# Editing a minibinder against a bacterial repeat protein

The target is a bacterial tetratrico peptide repeat group 5 domain-containing protein, or possibly a single domain of it.

Target sequence: MRLAEEFPDDASIHYQCAWSFDILGEEAKAVPFYEKAIKFGLPPQDLEGALLGLGSTYRTLGEYKKSKSTFLKGIELFPDNKAIQTFYSMTLYNLNEHSKAMELLLKCLIDTTKDPELSSYKKAIEFYSDKLDEIWK

The binder is a helical miniprotein of 84 residues.

Starting sequence: SSPSEEKKIKRLREIVRILKDEVARNYGDKELYRLLERVEKLLNAGNADEAEELLVYFIIEFQRKYPKEAQDFLKYLSYKYKSQ

The predicted pose of the binder on its target:
């Protein structure tokens, strides 16, 4: 990529190339640009997007452990980002951590819903979110 | 060209077609439209790698000129083509 060759240490250029390759469906090409962008240092808003993008791109490529690692860094740095949490739950599913994936998604659902009927069940949903395999008599 | 390269060219042509329509209809930006015409010419000539590089440049310029609108549209476009 000529832009990245002209500005080999520019984090923003590498991030823009990575995102562009993702837009074009070239996920394998996007990975090294995301990694360089993050390594070189991005401002918080771009870093948030790069961690979400790289985590999702790793998942698309079947690199589930790298995806999990990337999303966990995103959650540590941006704990209120519900998009990162939602995509992380998809990676948890791919890693067969289904109960954790469901728990996280249910918590995201009740934290973000504006539906009045769903809101009336928030406490019940939270109660069951980590008890999905339990049998009740 | 290889079957993999032919599939890439077909995908990029469809993306360019959608982008040309969006730019013409909703932005009237002649410079961005001409850039897409150049991408299309490269695809027609079988120069998939050059076309892709120029299209990456287009995406960066599109976002620079229309940051919010372009980002929303490009996210929609990527979702459509990631399912292929």
């Amino acid at each position: 990529m000529r832009l990245a060759e002209e500005f080999p240490d520019d984090a923003s250029i590498h991030y823009q190339c990575a995102w562009s390759f993702d837009i074009l469906g070239e996920e394998a090409k996007a990975v090294p640009f995301y990694e360089k962008a993050i390594k070189f240092g991005l401002p918080p808003q771009d870093l948030e997007g790069a961690l979400l993008g790289l985590g999702s791109t790793y998942r698309t490529l079947g690199e589930y452990k790298k995806s999990k690692s990337t999303f966990l860094k995103g959650i540590e740095l941006f704990p209120d980002n519900k998009a990162i949490q939602t995509f992380y739950s998809m990676t948890l599913y791919n890693l067969n951590e289904h109960s954790k994936a469901m728990e996280l998604l249910l918590k995201c659902l009740i934290d973000t819903t504006k539906d009045p009927e769903l809101s009336s069940y928030k406490k019940a949903i939270e109660f069951y979110s980590d008890k999905l395999d339990e049998i009740w008599k | 060209s290889s079957p993999s390269e032919e599939k890439k060219i077909k995908r990029l042509r469809e993306i360019v077609r959608i982008l040309k329509d969006e730019v013409a209809r909703n932005y009237g930006d002649k410079e961005l439209y001409r850039l897409l015409e150049r991408v299309e010419k490269l695809l027609n000539a079988g120069n998939a790698d050059e076309a892709e590089e120029l299209l990456v440049y287009f995406i960066i310029e599109f976002q620079r000129k229309y940051p919010k609108e372009a980002q929303d549209f490009l996210k929609y476009l990527s979702y459509k083509y990631k399912s292929q």

The site is mostly helical. The target's Trp19, Phe21, Ile23 and Leu24 offer hydrophobic surface, with charged Arg2, Asp22, Glu26, Glu27 and Lys29 nearby. The binder faces them with helices 1, 3 and 4.

Each step edits the best design so far, called the baseline. All structures and outcomes here are computed predictions, with no experimental measurement behind them.

## Step 1: Glu53Arg, Ile59Ser and Lys82Tyr

Together, Glu53Arg, Ile59Ser and Lys82Tyr are predicted to destabilize the complex severely. In the starting binder, Glu53 lies against the target's Met1 and Arg2, Ile59 meets its Ser20, Ile23 and Leu24, and Lys82 only grazes its Asp22 and Glu27.

The variant cannot be placed reliably on the target. Charge repulsion from Arg2 and the loss of hydrophobic bulk at binder position 59 are both plausible causes. The starting design remains the baseline.

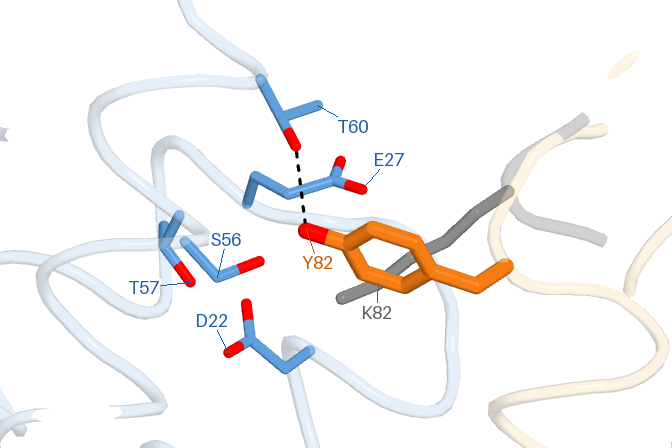
Lys82Tyr, with the old side chain in gray, the new one in orange, and target residues including Asp22 and Glu27 in blue. In every panel, a dashed line is a polar contact in that particular model; some don't hold up in repeat predictions, and the text doesn't count them.

## Step 2: Lys82Arg

Lys82Arg is predicted to be harmless, with no clear gain. The arginine forms a salt bridge with the target's Glu27, which the lysine hardly reached. Exposed charge pairs compete with water, which may explain why this one adds so little. The edit is not kept.

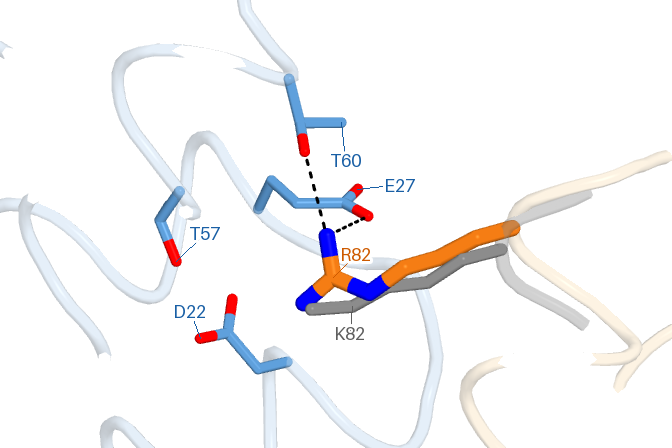
Lys82Arg beside the target's Asp22, Glu27, Thr57 and Thr60.

## Step 3: Leu12His, Glu52Asp and Ile60Asn

The combination of Leu12His, Glu52Asp and Ile60Asn is predicted to be very harmful and is dropped. In the baseline, Leu12 skims the target's Leu24 and Ile60 rests on its Gln16, while Glu52 lies against its Phe21 and Glu26 and pairs with its Lys29.

No trustworthy arrangement emerges for the variant. The shorter aspartate might miss Lys29, or the two more polar side chains might weaken packing, but their effects cannot be separated.

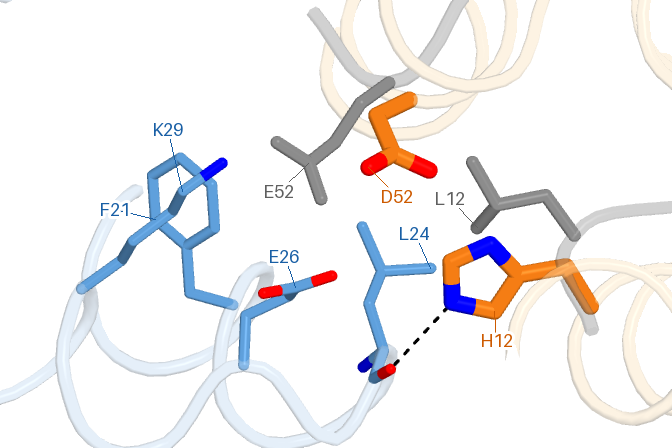
Glu52Asp and Leu12His with the target's Phe21, Leu24, Glu26 and Lys29.

## Step 4: Lys75Ile

Lys75Ile, in helix 4, is predicted to stabilize the complex. Both side chains touch the target's Trp19, but isoleucine offers a branched, uncharged surface that probably suits the indole ring better than flexible lysine does. The gain comes even though the binder's Ile59 loses contact with the target's Ile23. Ile75 joins the baseline.

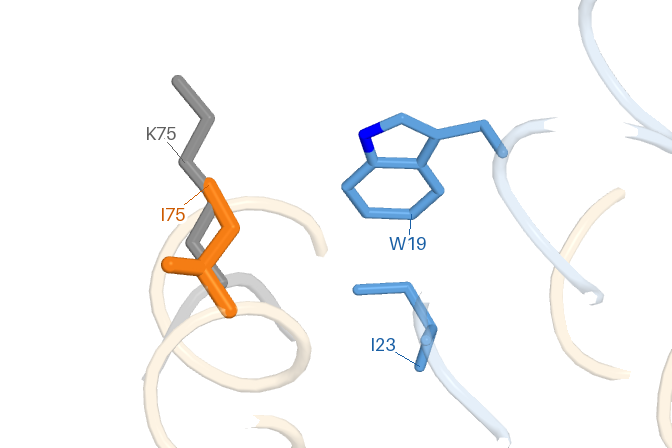
Lys75Ile next to the target's Trp19 and Ile23.

## Step 5: Leu12Val, Val56Asn and Leu74Tyr

Making Leu12Val, Val56Asn and Leu74Tyr at once is predicted to destabilize the complex greatly. The binder's Leu12 has no consistent target contact in this baseline, but Val56 nestles among the target's Met1, Ser20 and Phe21, and Leu74 meets its Trp19 and Ile23.

The variant's placement is too uncertain to reveal new contacts. Bringing an amide and a bulky phenol into largely hydrophobic surroundings could account for the loss. None of the edits is kept.

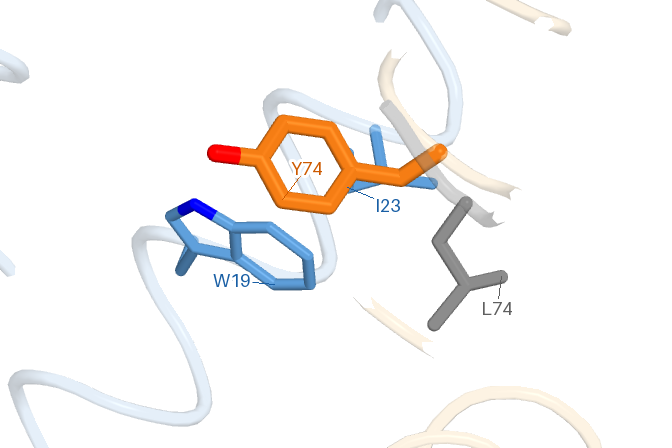
Leu74Tyr near the target's Trp19 and Ile23, with the variant overlaid on the earlier design's pose.

## Step 6: Leu74Phe

On its own, Leu74Phe is predicted to be harmful. Phenylalanine still reaches the target's Trp19 and Ile23, but the binder's Gln71 and Ile75 both lose their hold on Trp19, suggesting that the larger ring crowds its neighbors away. A new salt bridge from the binder's Glu53 to the target's Arg2 does not compensate, and Leu74 stays.

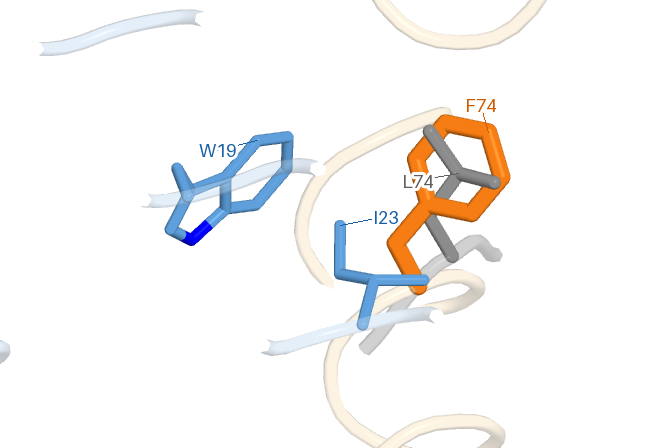
Leu74Phe alongside the target's Trp19 and Ile23.

## Step 7: Ser83Gly

Ser83Gly is predicted to make essentially no difference. Neither residue keeps up a contact with the target. Glycine tends to loosen a helix, but that probably matters little so near the end of the chain. The baseline is unchanged.

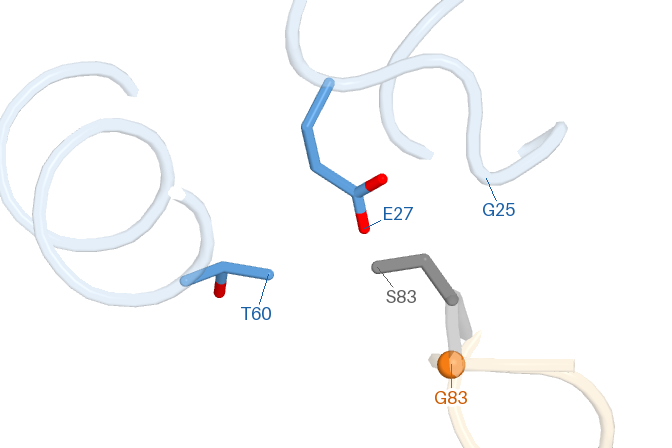
Ser83Gly with the target's Gly25, Glu27 and Thr60.

## Step 8: Glu6Lys, Leu12Tyr and Lys82Arg

As a group, Glu6Lys, Leu12Tyr and Lys82Arg are predicted to be helpful, and all three enter the baseline. Binder position 6 has no regular target contact before or after. Tyr12 settles against the target's Leu24, adding packing that leucine lacked. Arg82 keeps the salt bridge that Lys82 by now makes with the target's Glu27, and adds a hydrogen bond to the backbone of its Asp22.

Elsewhere, the binder's Glu53 pairs with the target's Arg2, and Glu52 shifts its packing from the target's Glu26 to Lys29. Since Lys82Arg alone was neutral earlier, Tyr12 is a plausible contributor, but no variant isolates it.

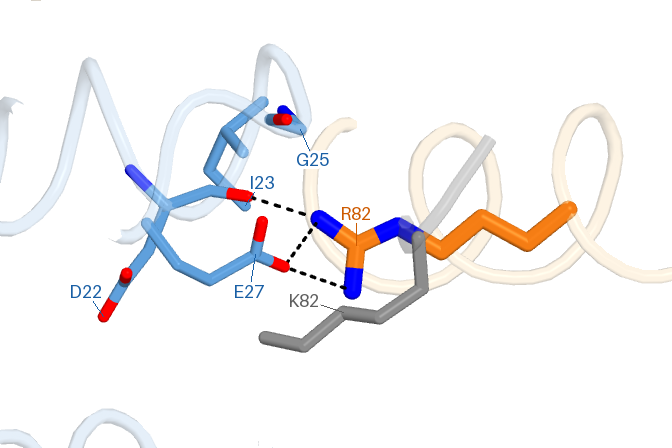
Lys82Arg among the target's Asp22, Ile23, Gly25 and Glu27, with the old binder overlaid on the new pose.

## Step 9: Ala70Ser

The helix 4 edit Ala70Ser is predicted to destabilize the complex. Neither residue has a lasting target contact, so the effect is presumably indirect. The binder's Ile59 and Gln71 come away from the target's Trp19, while Arg82 trades its backbone hydrogen bond to the target's Asp22 for a salt bridge. Serine favors helices less than alanine and may unsettle this one. Ala70 is retained.

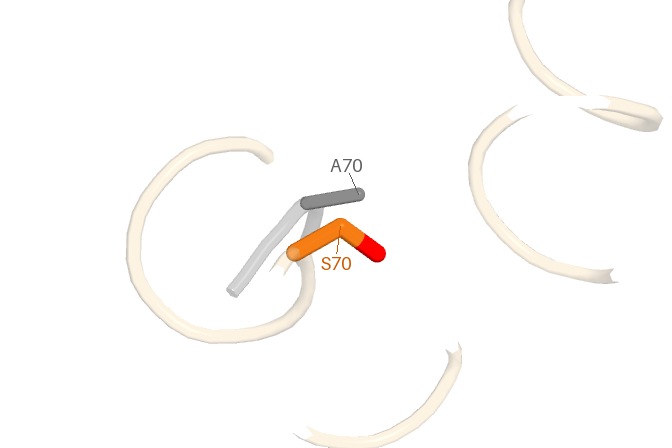
Ala70Ser, with no target residue near enough to be drawn.

## Step 10: Tyr12Leu, Ile75Lys and Arg82Lys

Tyr12Leu, Ile75Lys and Arg82Lys are together predicted to be strongly harmful, so the baseline stands. Leu12 only brushes the target's Leu24, Lys75 still touches its Trp19, and Lys82 holds its Glu27 but lacks the bond to its Asp22 backbone. Helix 3 also loses interactions with the target's Arg2, Trp19 and Lys29.

This variant is simply the starting design plus Glu6Lys, which suggests that Lys6 alone cannot supply the earlier gains.

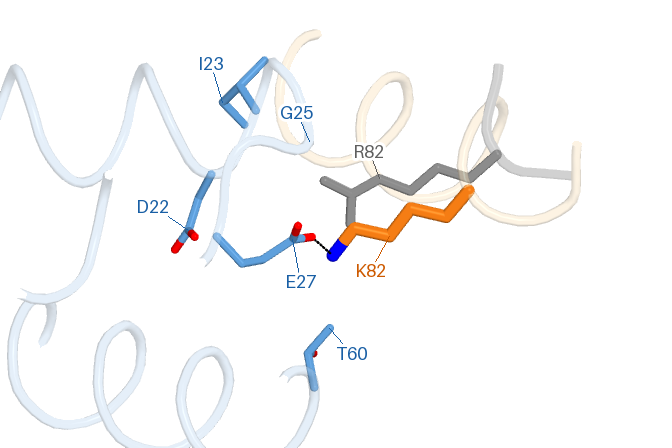
Arg82Lys with target residues including Asp22 and Glu27.

## Step 11: Leu55Ser

In helix 3, Leu55Ser is predicted to be harmful and is set aside. Serine still touches the target's Leu24, as leucine did. A small polar side chain covers much less hydrophobic surface, however, so the surviving contact is probably a poorer one.

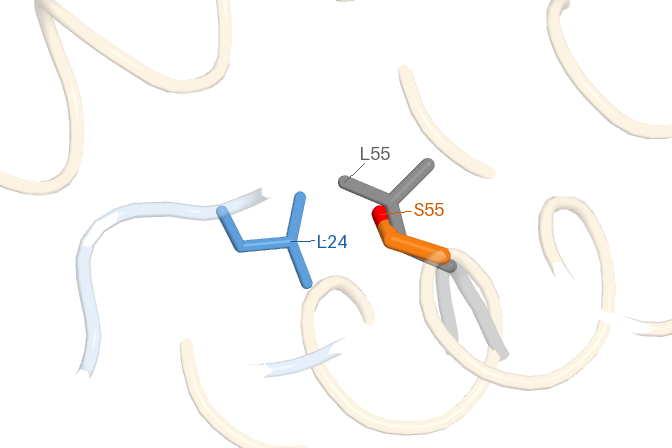
Leu55Ser beside the target's Leu24.

## Step 12: Arg64Gln

The prediction for Arg64Gln is neutral. Arginine has no steady partner on the target, and glutamine makes only glancing contact with the target's Gln16. The position seems too peripheral for this swap to matter, and the baseline keeps Arg64.

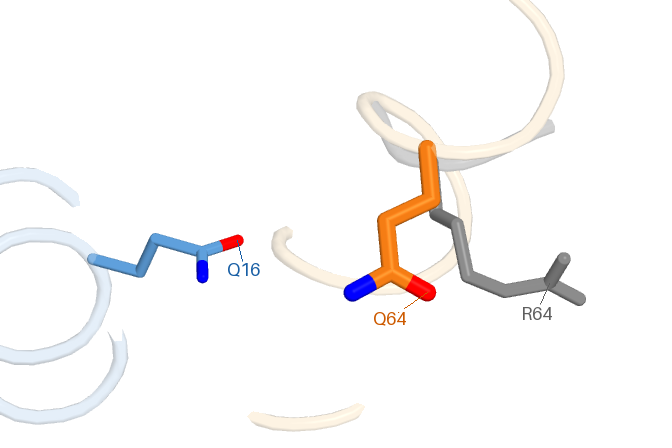
Arg64Gln near the target's Gln16.

## Step 13: Ser78Thr

Ser78Thr is predicted to be harmless. Both residues sit against the target's Ile23, where there appears to be room for threonine's extra methyl group but little reward for it. Ser78 stays.

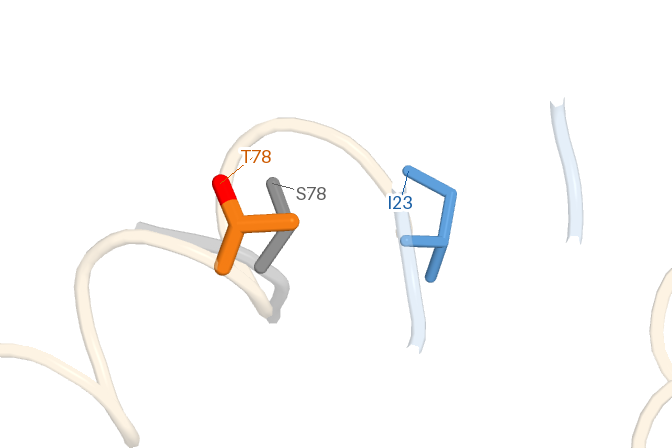
Ser78Thr next to the target's Ile23.

## Step 14: Arg11Leu

Arg11Leu, in helix 1, is predicted to destabilize the complex. Arginine donates a hydrogen bond to the backbone of the target's Leu24 and forms a salt bridge with its Glu26. Leucine can do neither and scarcely reaches Leu24, which the binder's Ile15 also stops touching. The binder's Lys8 picks up Glu26, apparently an inadequate substitute. The edit is discarded.

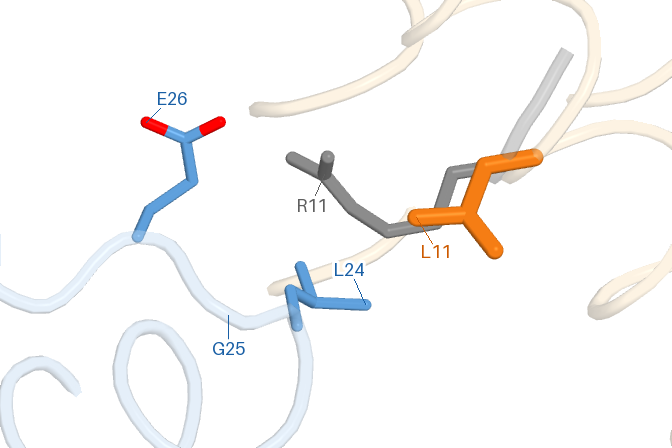
Arg11Leu with the target's Leu24, Gly25 and Glu26.

## Step 15: Arg11Tyr, Tyr81His and Arg82Val

Combining Arg11Tyr, Tyr81His and Arg82Val is predicted to be harmful. Tyr11 gives up arginine's polar contacts and merely grazes the target's Ile23 and Leu24, while the binder's Lys8 and Ile15 respond as in step 14.

His81 loses tyrosine's hydrogen bonds to the target backbone at Ile23 and Gly25, and Val82 loses the links to its Asp22 and Glu27. Any of these losses could contribute. The baseline stays as it is.

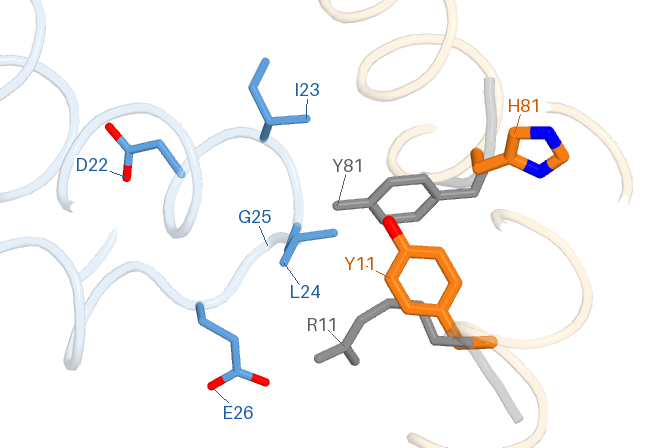
Arg11Tyr and Tyr81His around the target's stretch from Asp22 to Glu26.

## Step 16: Lys8Glu

The charge reversal Lys8Glu is predicted to destabilize the complex. Lysine sits close to the target's similarly charged Lys29. Glutamate turns that into a salt bridge, but also lands near the target's negative Glu26. The new repulsion may outweigh the attraction, though the contacts alone do not settle it. Lys8 remains.

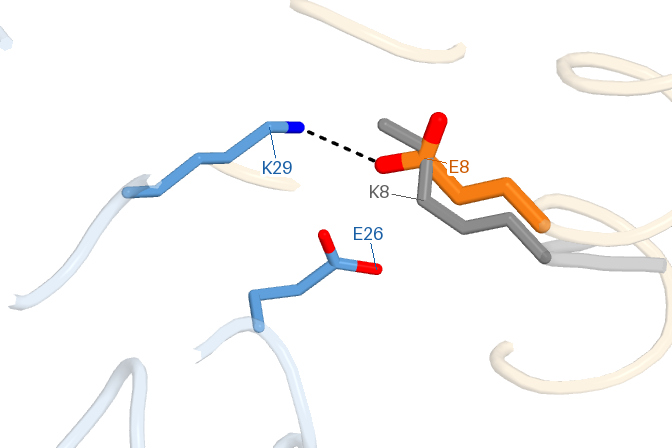
Lys8Glu with the target's Glu26 and Lys29.

## What this target wants from a binder

The best design is the one from step 8, carrying Glu6Lys, Leu12Tyr, Lys75Ile and Lys82Arg. Its interface is modelled with confidence, and its complex is predicted to be far more stable than the starting one.

Final sequence: SSPSEKKKIKRYREIVRILKDEVARNYGDKELYRLLERVEKLLNAGNADEAEELLVYFIIEFQRKYPKEAQDFLIYLSYKYRSQ

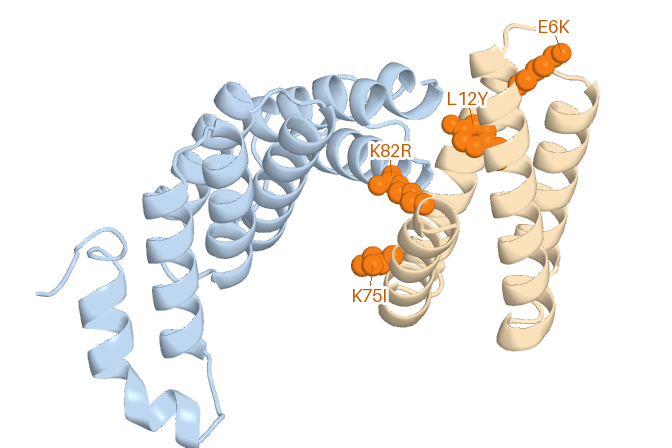
The final complex, with the target in pale blue, the binder in pale orange, and side chains that differ from the start as orange spheres.

The predictions favor well-fitted hydrophobic cover for the target's Trp19, Phe21, Ile23 and Leu24. The binder supplies it through Leu55, Val56 and Ile59 on helix 3, Leu74 and Ile75 on helix 4, and Tyr12 and Ile15 on helix 1. Single edits give the clearest preferences: isoleucine over lysine at 75, leucine over serine at 55, and leucine over the bulkier phenylalanine at 74.

Around that patch, they favor long side chains that bond to the target's backbone and charged groups. The binder's Arg11 has the most direct support. Its Glu52, Glu53, Tyr81 and Arg82 make similar contacts, though evidence of their value comes only from grouped edits.

Modest swaps at binder positions 64, 78 and 83 appear tolerated. The predictions argue against polar replacements in the hydrophobic center, serine in place of Ala70 despite its lack of target contact, and glutamate at position 8, where a new salt bridge comes with a like-charged neighbor.